Reshaping a minibinder against a bacterial transcriptional regulator

The target, a helix-turn-helix transcriptional regulator from Priestia megaterium (possibly one domain of it): MSSNRKFDHTLIPHIRRARNLNQEEFAAKCGLSRSTLARIETGDIELSDLYYSKINDGLRRIRFSTDFELEAIKKMQTYRQRLGYSK

The starting design, an 85-residue minibinder: SKLKKLKKLLKKIKKFYKKLFKKKKLSPEEVANKLKGKISKEANGDFSEEEQEFLMLLFYLAYLRGEPNVDLDEMVEEFQQIFGQ

In silico complex, binder last:
Amino acid sequence: MSSNRKFDHTLIPHIRRARNLNQEEFAAKCGLSRSTLARIETGDIELSDLYYSKINDGLRRIRFSTDFELEAIKKMQTYRQRLGYSK
Amino acid sequence: SKLKKLKKLLKKIKKFYKKLFKKKKLSPEEVANKLKGKISKEANGDFSEEEQEFLMLLFYLAYLRGEPNVDLDEMVEEFQQIFGQ
């Protein structure tokens, strides 16, 4: 169980795509196999404290700002969700 | 019309946006603040805070992806889908 996390597993694809990174490229930055990252993203593997730590290591290596870039990604998702299921 | 104002605004922002790639390394915070300032100035009261924020996010996220040549037609289309123009 995690607490005080800045993101859950559903944001991970959006975070890596903000830097034009596919799963293989981002997994390498995180010290994960591509298949492990893929399963984390879908929720097939729990985003454990260990995996969360590894993903944050990857974010540091690509110089991703959890203050500004993550907030921007979250906010854009809220706007784009207006296009979502309204049909 | 709001659509013509949007297209004019986006052209001005794009010119400014491309200049950001000529500058020495900027922090994500510096880029966001520069885009916010330019958009607010050029919007000149014609666009709500939400509309301005959305436009800022389009350019900001494109900047972080390293994309100097953004597609303004795509931006107009998405803006209209979200804000109903």
């Amino acid at each position: 169980m995690s607490s005080n996390r800045k993101f859950d597993h559903t944001l991970i694809p959006h975070i890596r795509r903000a830097r034009n990174l596919n799963q293989e490229e981002f997994a390498a930055k995180c010290g994960l196999s591509r298949s492990t990252l893929a399963r984390i993203e879908t929720g097939d593997i729990e985003l454990s404290d260990l995996y969360y730590s590894k993903i944050n290591d990857g974010l540091r290596r690509i110089r991703f700002s959890t203050d500004f870039e993550l907030e921007a990604i979250k906010k854009m998702q809220t706007y784009r969700q207006r296009l979502g299921y309204s049909k | 019309s709001k659509l013509k104002k949007l297209k004019k605004l986006l052209k001005k922002i794009k010119k400014f946006y491309k200049k950001l790639f000529k500058k020495k390394k900027l922090s994500p915070e510096e880029v966001a603040n520069k885009l916010k300032g330019k958009i607010s100035k050029e919007a000149n009261g014609d666009f709500s805070e939400e509309e301005q924020e959305f436009l800022m996010l389009l350019f900001y996220l494109a900047y972080l992806r390293g994309e100097p040549n953004v597609d303004l037609d795509e931006m107009v289309e998405e803006f209209q889908q979200i804000f109903g123009q």

The site is mostly helical. The binder's third helix lies along the target's A72, K75, M76 and Y79 and reaches toward its A18 and N20. The second helix meets the target's F68 and E69, and the fourth meets its Y79, R80 and L83. All structures and binding effects here come from computation, not experiment. Each variant makes one change to the template, meaning the best design so far.

1. Q: The binder's E78, in the fourth helix, forms a salt bridge with the target's R80. What does E78->D do? A: Predicted binding is essentially unchanged, and the starting design remains the template. The shorter aspartate keeps the negative charge but makes no lasting contact with the target, and the binder's E53 stops resting against the target's Y79. The direct bridge seems dispensable here.

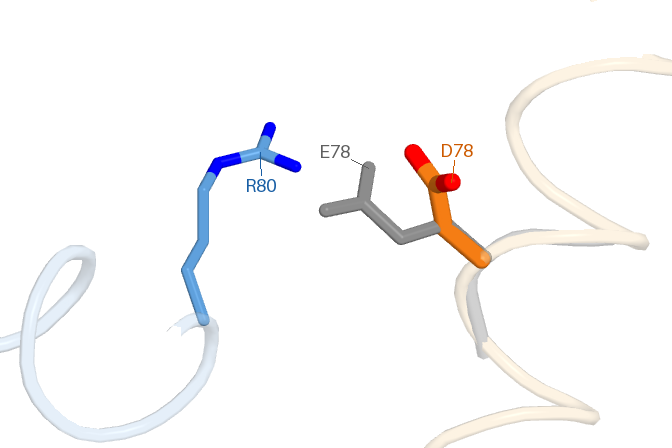
E78->D beside the target's R80, with the old side chain in gray, the new one in orange and target residues in blue. The close-ups each come from a single predicted structure, whose polar contacts are dashed; a bond that most other predictions lack is treated as absent in the text.

2. Q: The binder's Q81, also in the fourth helix, only grazes the target's L83. How does Q81->M fare? A: It comes out about level in the prediction, so the template stays. Methionine does settle against that leucine, a natural hydrophobic pairing, but a contact at the rim of the site probably buries too little to matter.

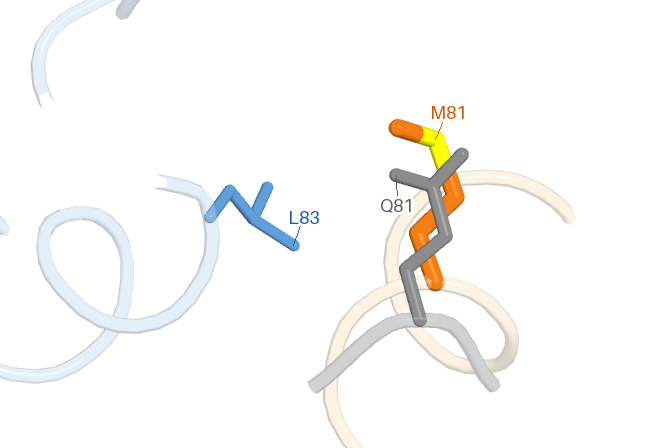
Q81->M with the target's L83.

3. Q: In the third helix, the binder's L61 leans on the target's M76. What happens with L61->F? A: The change is predicted to strengthen binding, and this variant becomes the template. The ring keeps the M76 contact and also reaches the target's A18, A72 and I73, which suggests it fills a hydrophobic hollow that leucine leaves partly empty. Elsewhere, the binder's P28 gains the target's F68 and its I82 gains the target's R80, while its L64 leaves the target's E69.

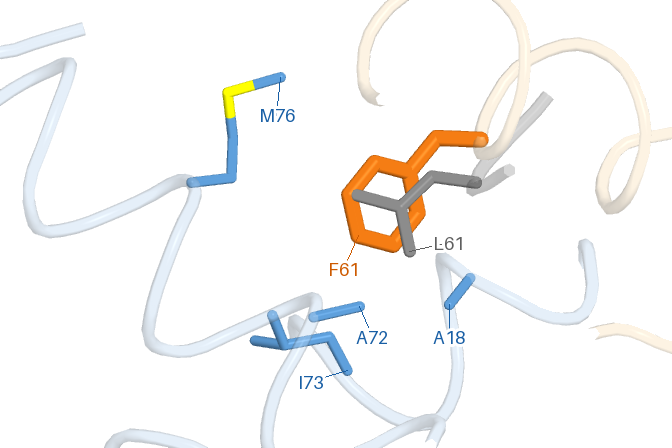
L61->F among the target's A18, A72, I73 and M76.

4. Q: The binder's Y63 sits in the third helix without any consistent contact with the target. What is the effect of Y63->A? A: The variant underperforms in silico and is dropped. Alanine makes no regular contact either, so the interface offers no explanation. The tyrosine may help support the binder's own fold.

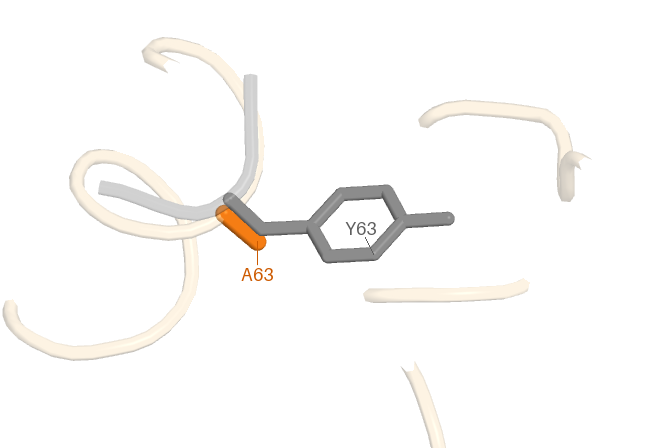
Y63->A, with no target residue close enough to be drawn.

5. Q: In the current template, the binder's Q81 brushes the target's L83, Y85 and K87. What about Q81->E? A: Predicted binding hardly moves, and the template keeps its glutamine. Glutamate lies against the target's L83 but forms no salt bridge with K87. With hydrophobic and acidic replacements giving much the same result, this position looks tolerant.

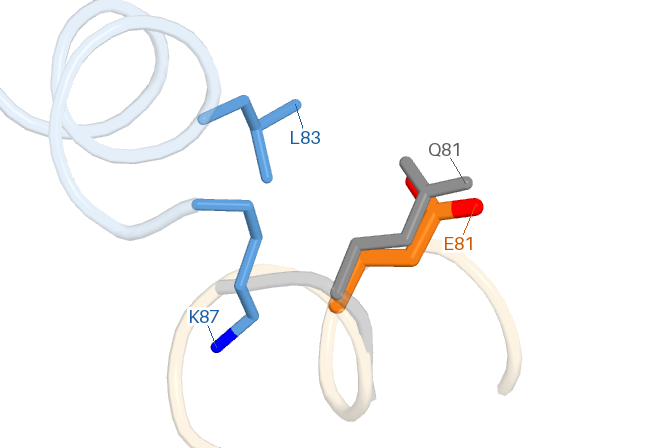
Q81->E near the target's L83 and K87.

6. Q: The binder's Y60, in the third helix, touches the target's F68 and A72. How does Y60->M compare? A: It comes out ahead in the prediction and becomes the template, carrying F61 with it. Methionine keeps only the F68 contact. The binder's P28 now reaches the target's S65, while its F61 loses the target's A18. These contacts do not clearly explain the gain, though a slimmer, flexible side chain may fit beside F68 more easily than a rigid ring.

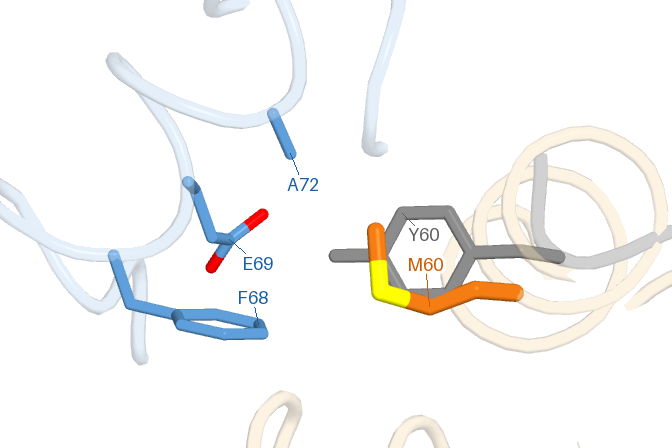
Y60->M with the target's F68, E69 and A72.

7. Q: The binder's L64, late in the third helix, now rests against the target's R19. What follows from L64->V? A: Predicted binding is reduced, so leucine stays. Valine still touches R19, but the binder's M60 loses the target's F68 and its P28 loses the target's S65. Valine is shorter, branches next to the backbone and suits a helix less well, any of which could unsettle its neighbors.

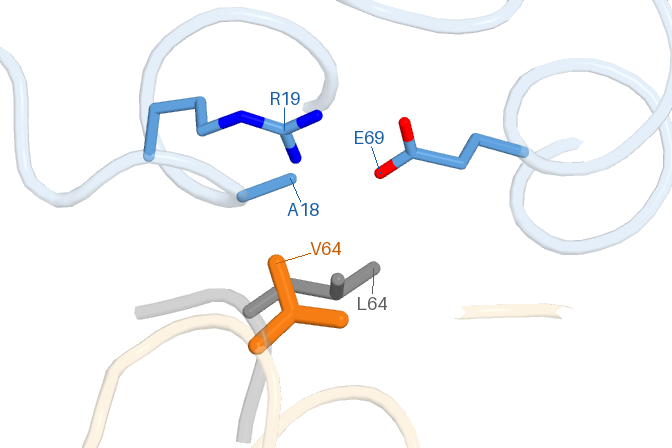
L64->V near the target's A18, R19 and E69.

8. Q: The binder's F54, in the third helix, lies against the target's M76 and Y79. What does F54->V do? A: The variant falls far behind in the prediction and is set aside. Valine reaches Y79 but not M76, and the backbone hydrogen bond between the binder's E50 and the target's Y79 is among the other contacts lost. A large ring is probably needed to span both hydrophobic side chains.

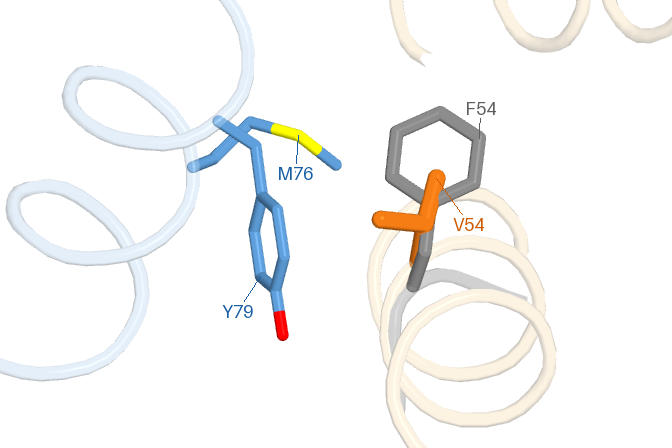
F54->V with the target's M76 and Y79.

9. Q: The binder's F61 contacts the target's A72, I73 and M76. With M60 in place, what is the result of F61->L? A: Restoring leucine is predicted to weaken binding sharply, and the template keeps F61. Leucine touches only M76, as it did at the start. This supports the idea that the ring's reach to A72 and I73 matters, whether position 60 holds tyrosine or methionine.

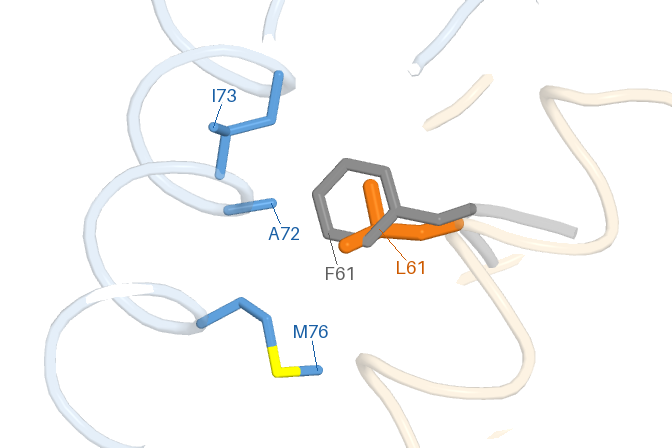
F61->L with the target's A72, I73 and M76.

10. Q: In the fourth helix, the binder's I82 sits against the target's Y79 and R80. How does I82->F turn out? A: It underperforms badly in silico, so isoleucine is retained. The ring keeps Y79 but trades R80 for the target's R82 and L83. Meanwhile the binder's E50 loses its backbone hydrogen bond to Y79, and its E53 no longer nestles against that tyrosine. The extra bulk likely disturbs the arrangement around Y79.

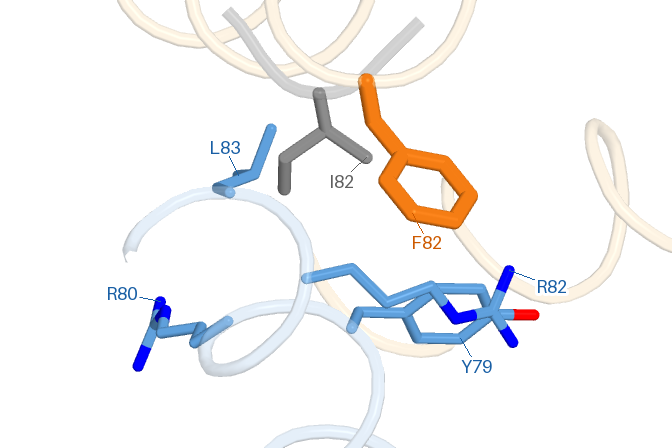
I82->F among the target's Y79, R80, R82 and L83.

11. Q: The binder's E53, in the third helix, lies against the target's K75 and Y79, with a salt bridge to the lysine and a hydrogen bond to the tyrosine. What comes of E53->W? A: Predicted binding is greatly reduced, and the template stands. Tryptophan only skims the two residues and makes neither polar interaction. The spot appears to call for a carboxylate, which can both pair with a positive charge and accept a hydrogen bond.

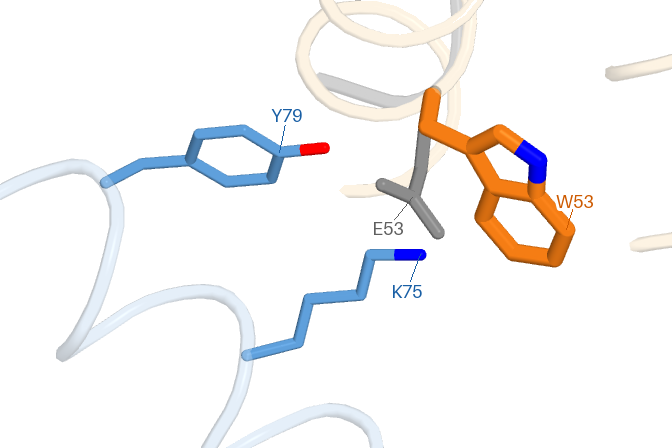
E53->W with the target's K75 and Y79.

12. Q: Back at the binder's L64, which contacts the target's R19, what does L64->P do? A: It comes out far behind in the prediction and is discarded. Proline touches the target's N20 instead, while the binder's R65 loses N20 and ends up near the target's R19, positive charge beside positive charge. Proline lacks the backbone NH that a helix uses for hydrogen bonding, so it probably distorts this stretch. Both results at 64 fit a preference for a helix-friendly residue.

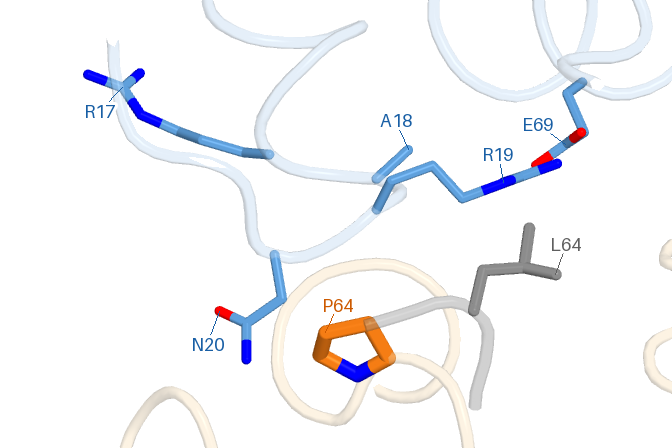
L64->P near the target's R17, A18, R19, N20 and E69.

13. Q: The binder's F61 occupies the space by the target's A72, I73 and M76. How does F61->W fare? A: The change is predicted to weaken binding considerably, so phenylalanine remains. Tryptophan keeps those contacts and adds the target's A18, and other contacts appear too. However, the binder's L57 loses the target's K75 and Y79, and its E50 loses the backbone hydrogen bond to Y79. The larger ring may lever the helix out of place, which would make leucine too small for this hollow and tryptophan too big.

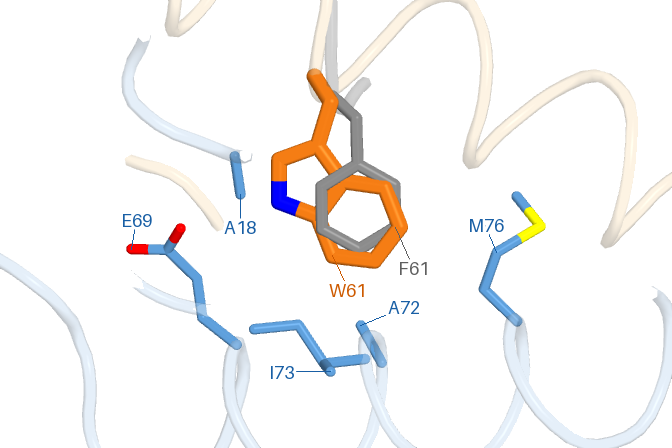
F61->W among the target's A18, E69, A72, I73 and M76.

14. Q: The binder's R65, toward the end of the third helix, touches the target's loop residue N20. What is the effect of R65->I? A: The variant underperforms in silico and is not carried forward. Isoleucine still touches N20, and the small shifts elsewhere give no clear cause. A long, polar side chain may simply suit this polar edge better than a branched hydrophobic one.

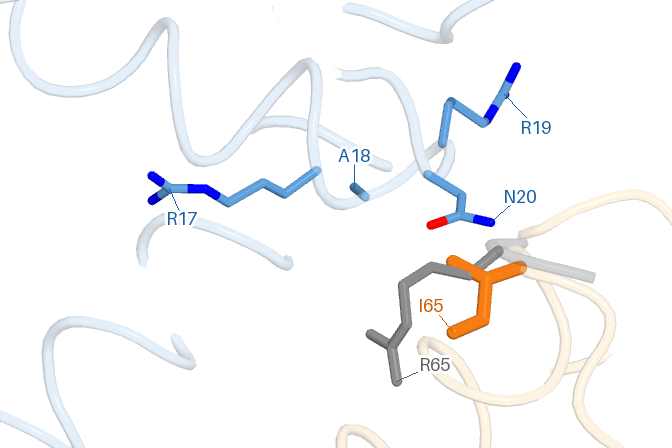
R65->I near the target's R17, A18, R19 and N20.

15. Q: The binder's E78 still has its salt bridge to the target's R80. What happens with E78->L? A: Predicted binding drops steeply, and glutamate stays. Leucine finds no stable partner on the target, and the binder's I82 slips from the target's R80 to its L83. The lost bridge is unlikely to be the whole story, since aspartate also loses it with little effect, albeit on an earlier template. What may count is a negative charge, or at least a polar group, near R80.

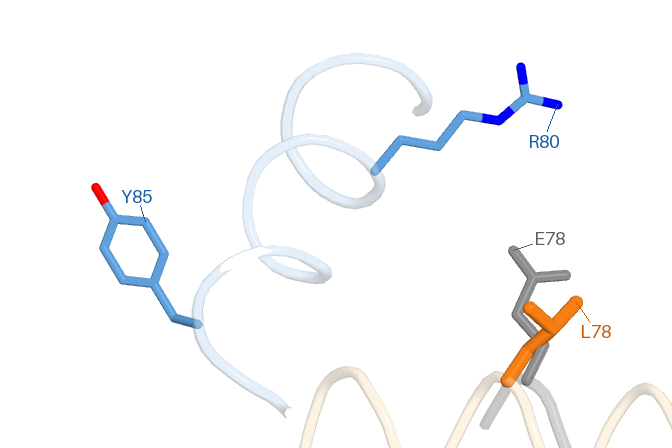
E78->L with the target's R80 and Y85.

16. Q: In the second helix, the binder's P28 sits against the target's S65, F68 and E69. How does P28->E compare? A: It is predicted to weaken binding substantially, leaving the template as it is. Glutamate keeps F68 and E69 and gains a salt bridge to the target's R19, but it loses S65 and puts a negative charge close to E69. That repulsion, along with the loss of proline's compact, rigid ring, probably outweighs the new bridge.

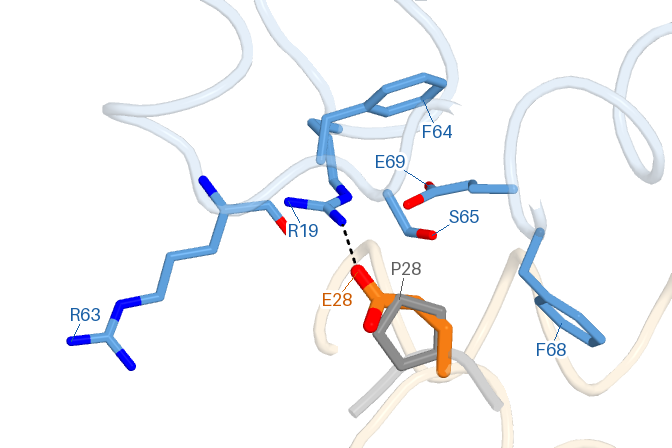
P28->E among the target's R19, R63, F64, S65, F68 and E69.

The best design overall is variant 6, which combines L61->F and Y60->M. It comes out far ahead of the start in the prediction, and its interface is modelled with confidence.

Its sequence: SKLKKLKKLLKKIKKFYKKLFKKKKLSPEEVANKLKGKISKEANGDFSEEEQEFLMLLFMFAYLRGEPNVDLDEMVEEFQQIFGQ

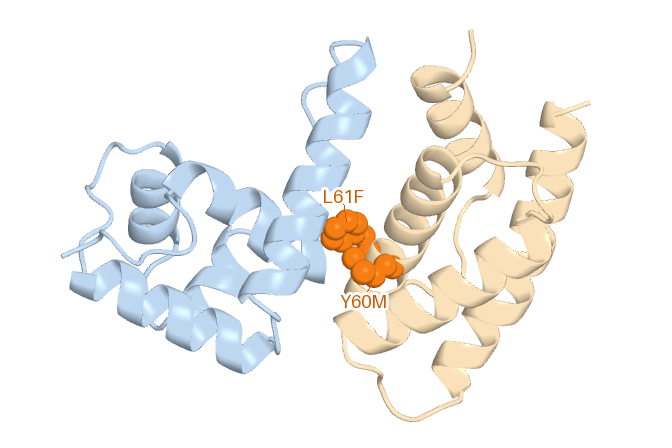
The whole final complex, with the target in pale blue, the binder in pale orange and the side chains that differ from the start as orange spheres.

So what does this target want? The predictions favor a well-fitted hydrophobic stripe along the binder's third helix. Phenylalanine at 61 suits the target's A72, I73 and M76, phenylalanine at 54 spans its M76 and Y79, and methionine at 60 does better than tyrosine beside its F68. The binder's L57 and L58 complete the stripe, though neither is varied here.

Around that core, the predictions favor glutamate at 53 for the target's K75 and Y79, an acidic residue at 78 near its R80, and isoleucine at 82 against its Y79 and R80. At the other end of the site they favor proline at 28, leucine at 64 and arginine at 65. The binder's Y63 is worth keeping despite its distance from the target, while position 81 accepts each residue tried.

The changes to avoid, on these predictions, are smaller side chains at 54 or 61, extra bulk at 61 or 82, hydrophobic replacements at 53, 65 or 78, valine or proline at 64, and glutamate at 28 beside the target's E69. Several variants that fall far behind also lose the backbone hydrogen bond between the binder's E50 and the target's Y79, so a new contact is best judged by whether it leaves the fit around that tyrosine intact.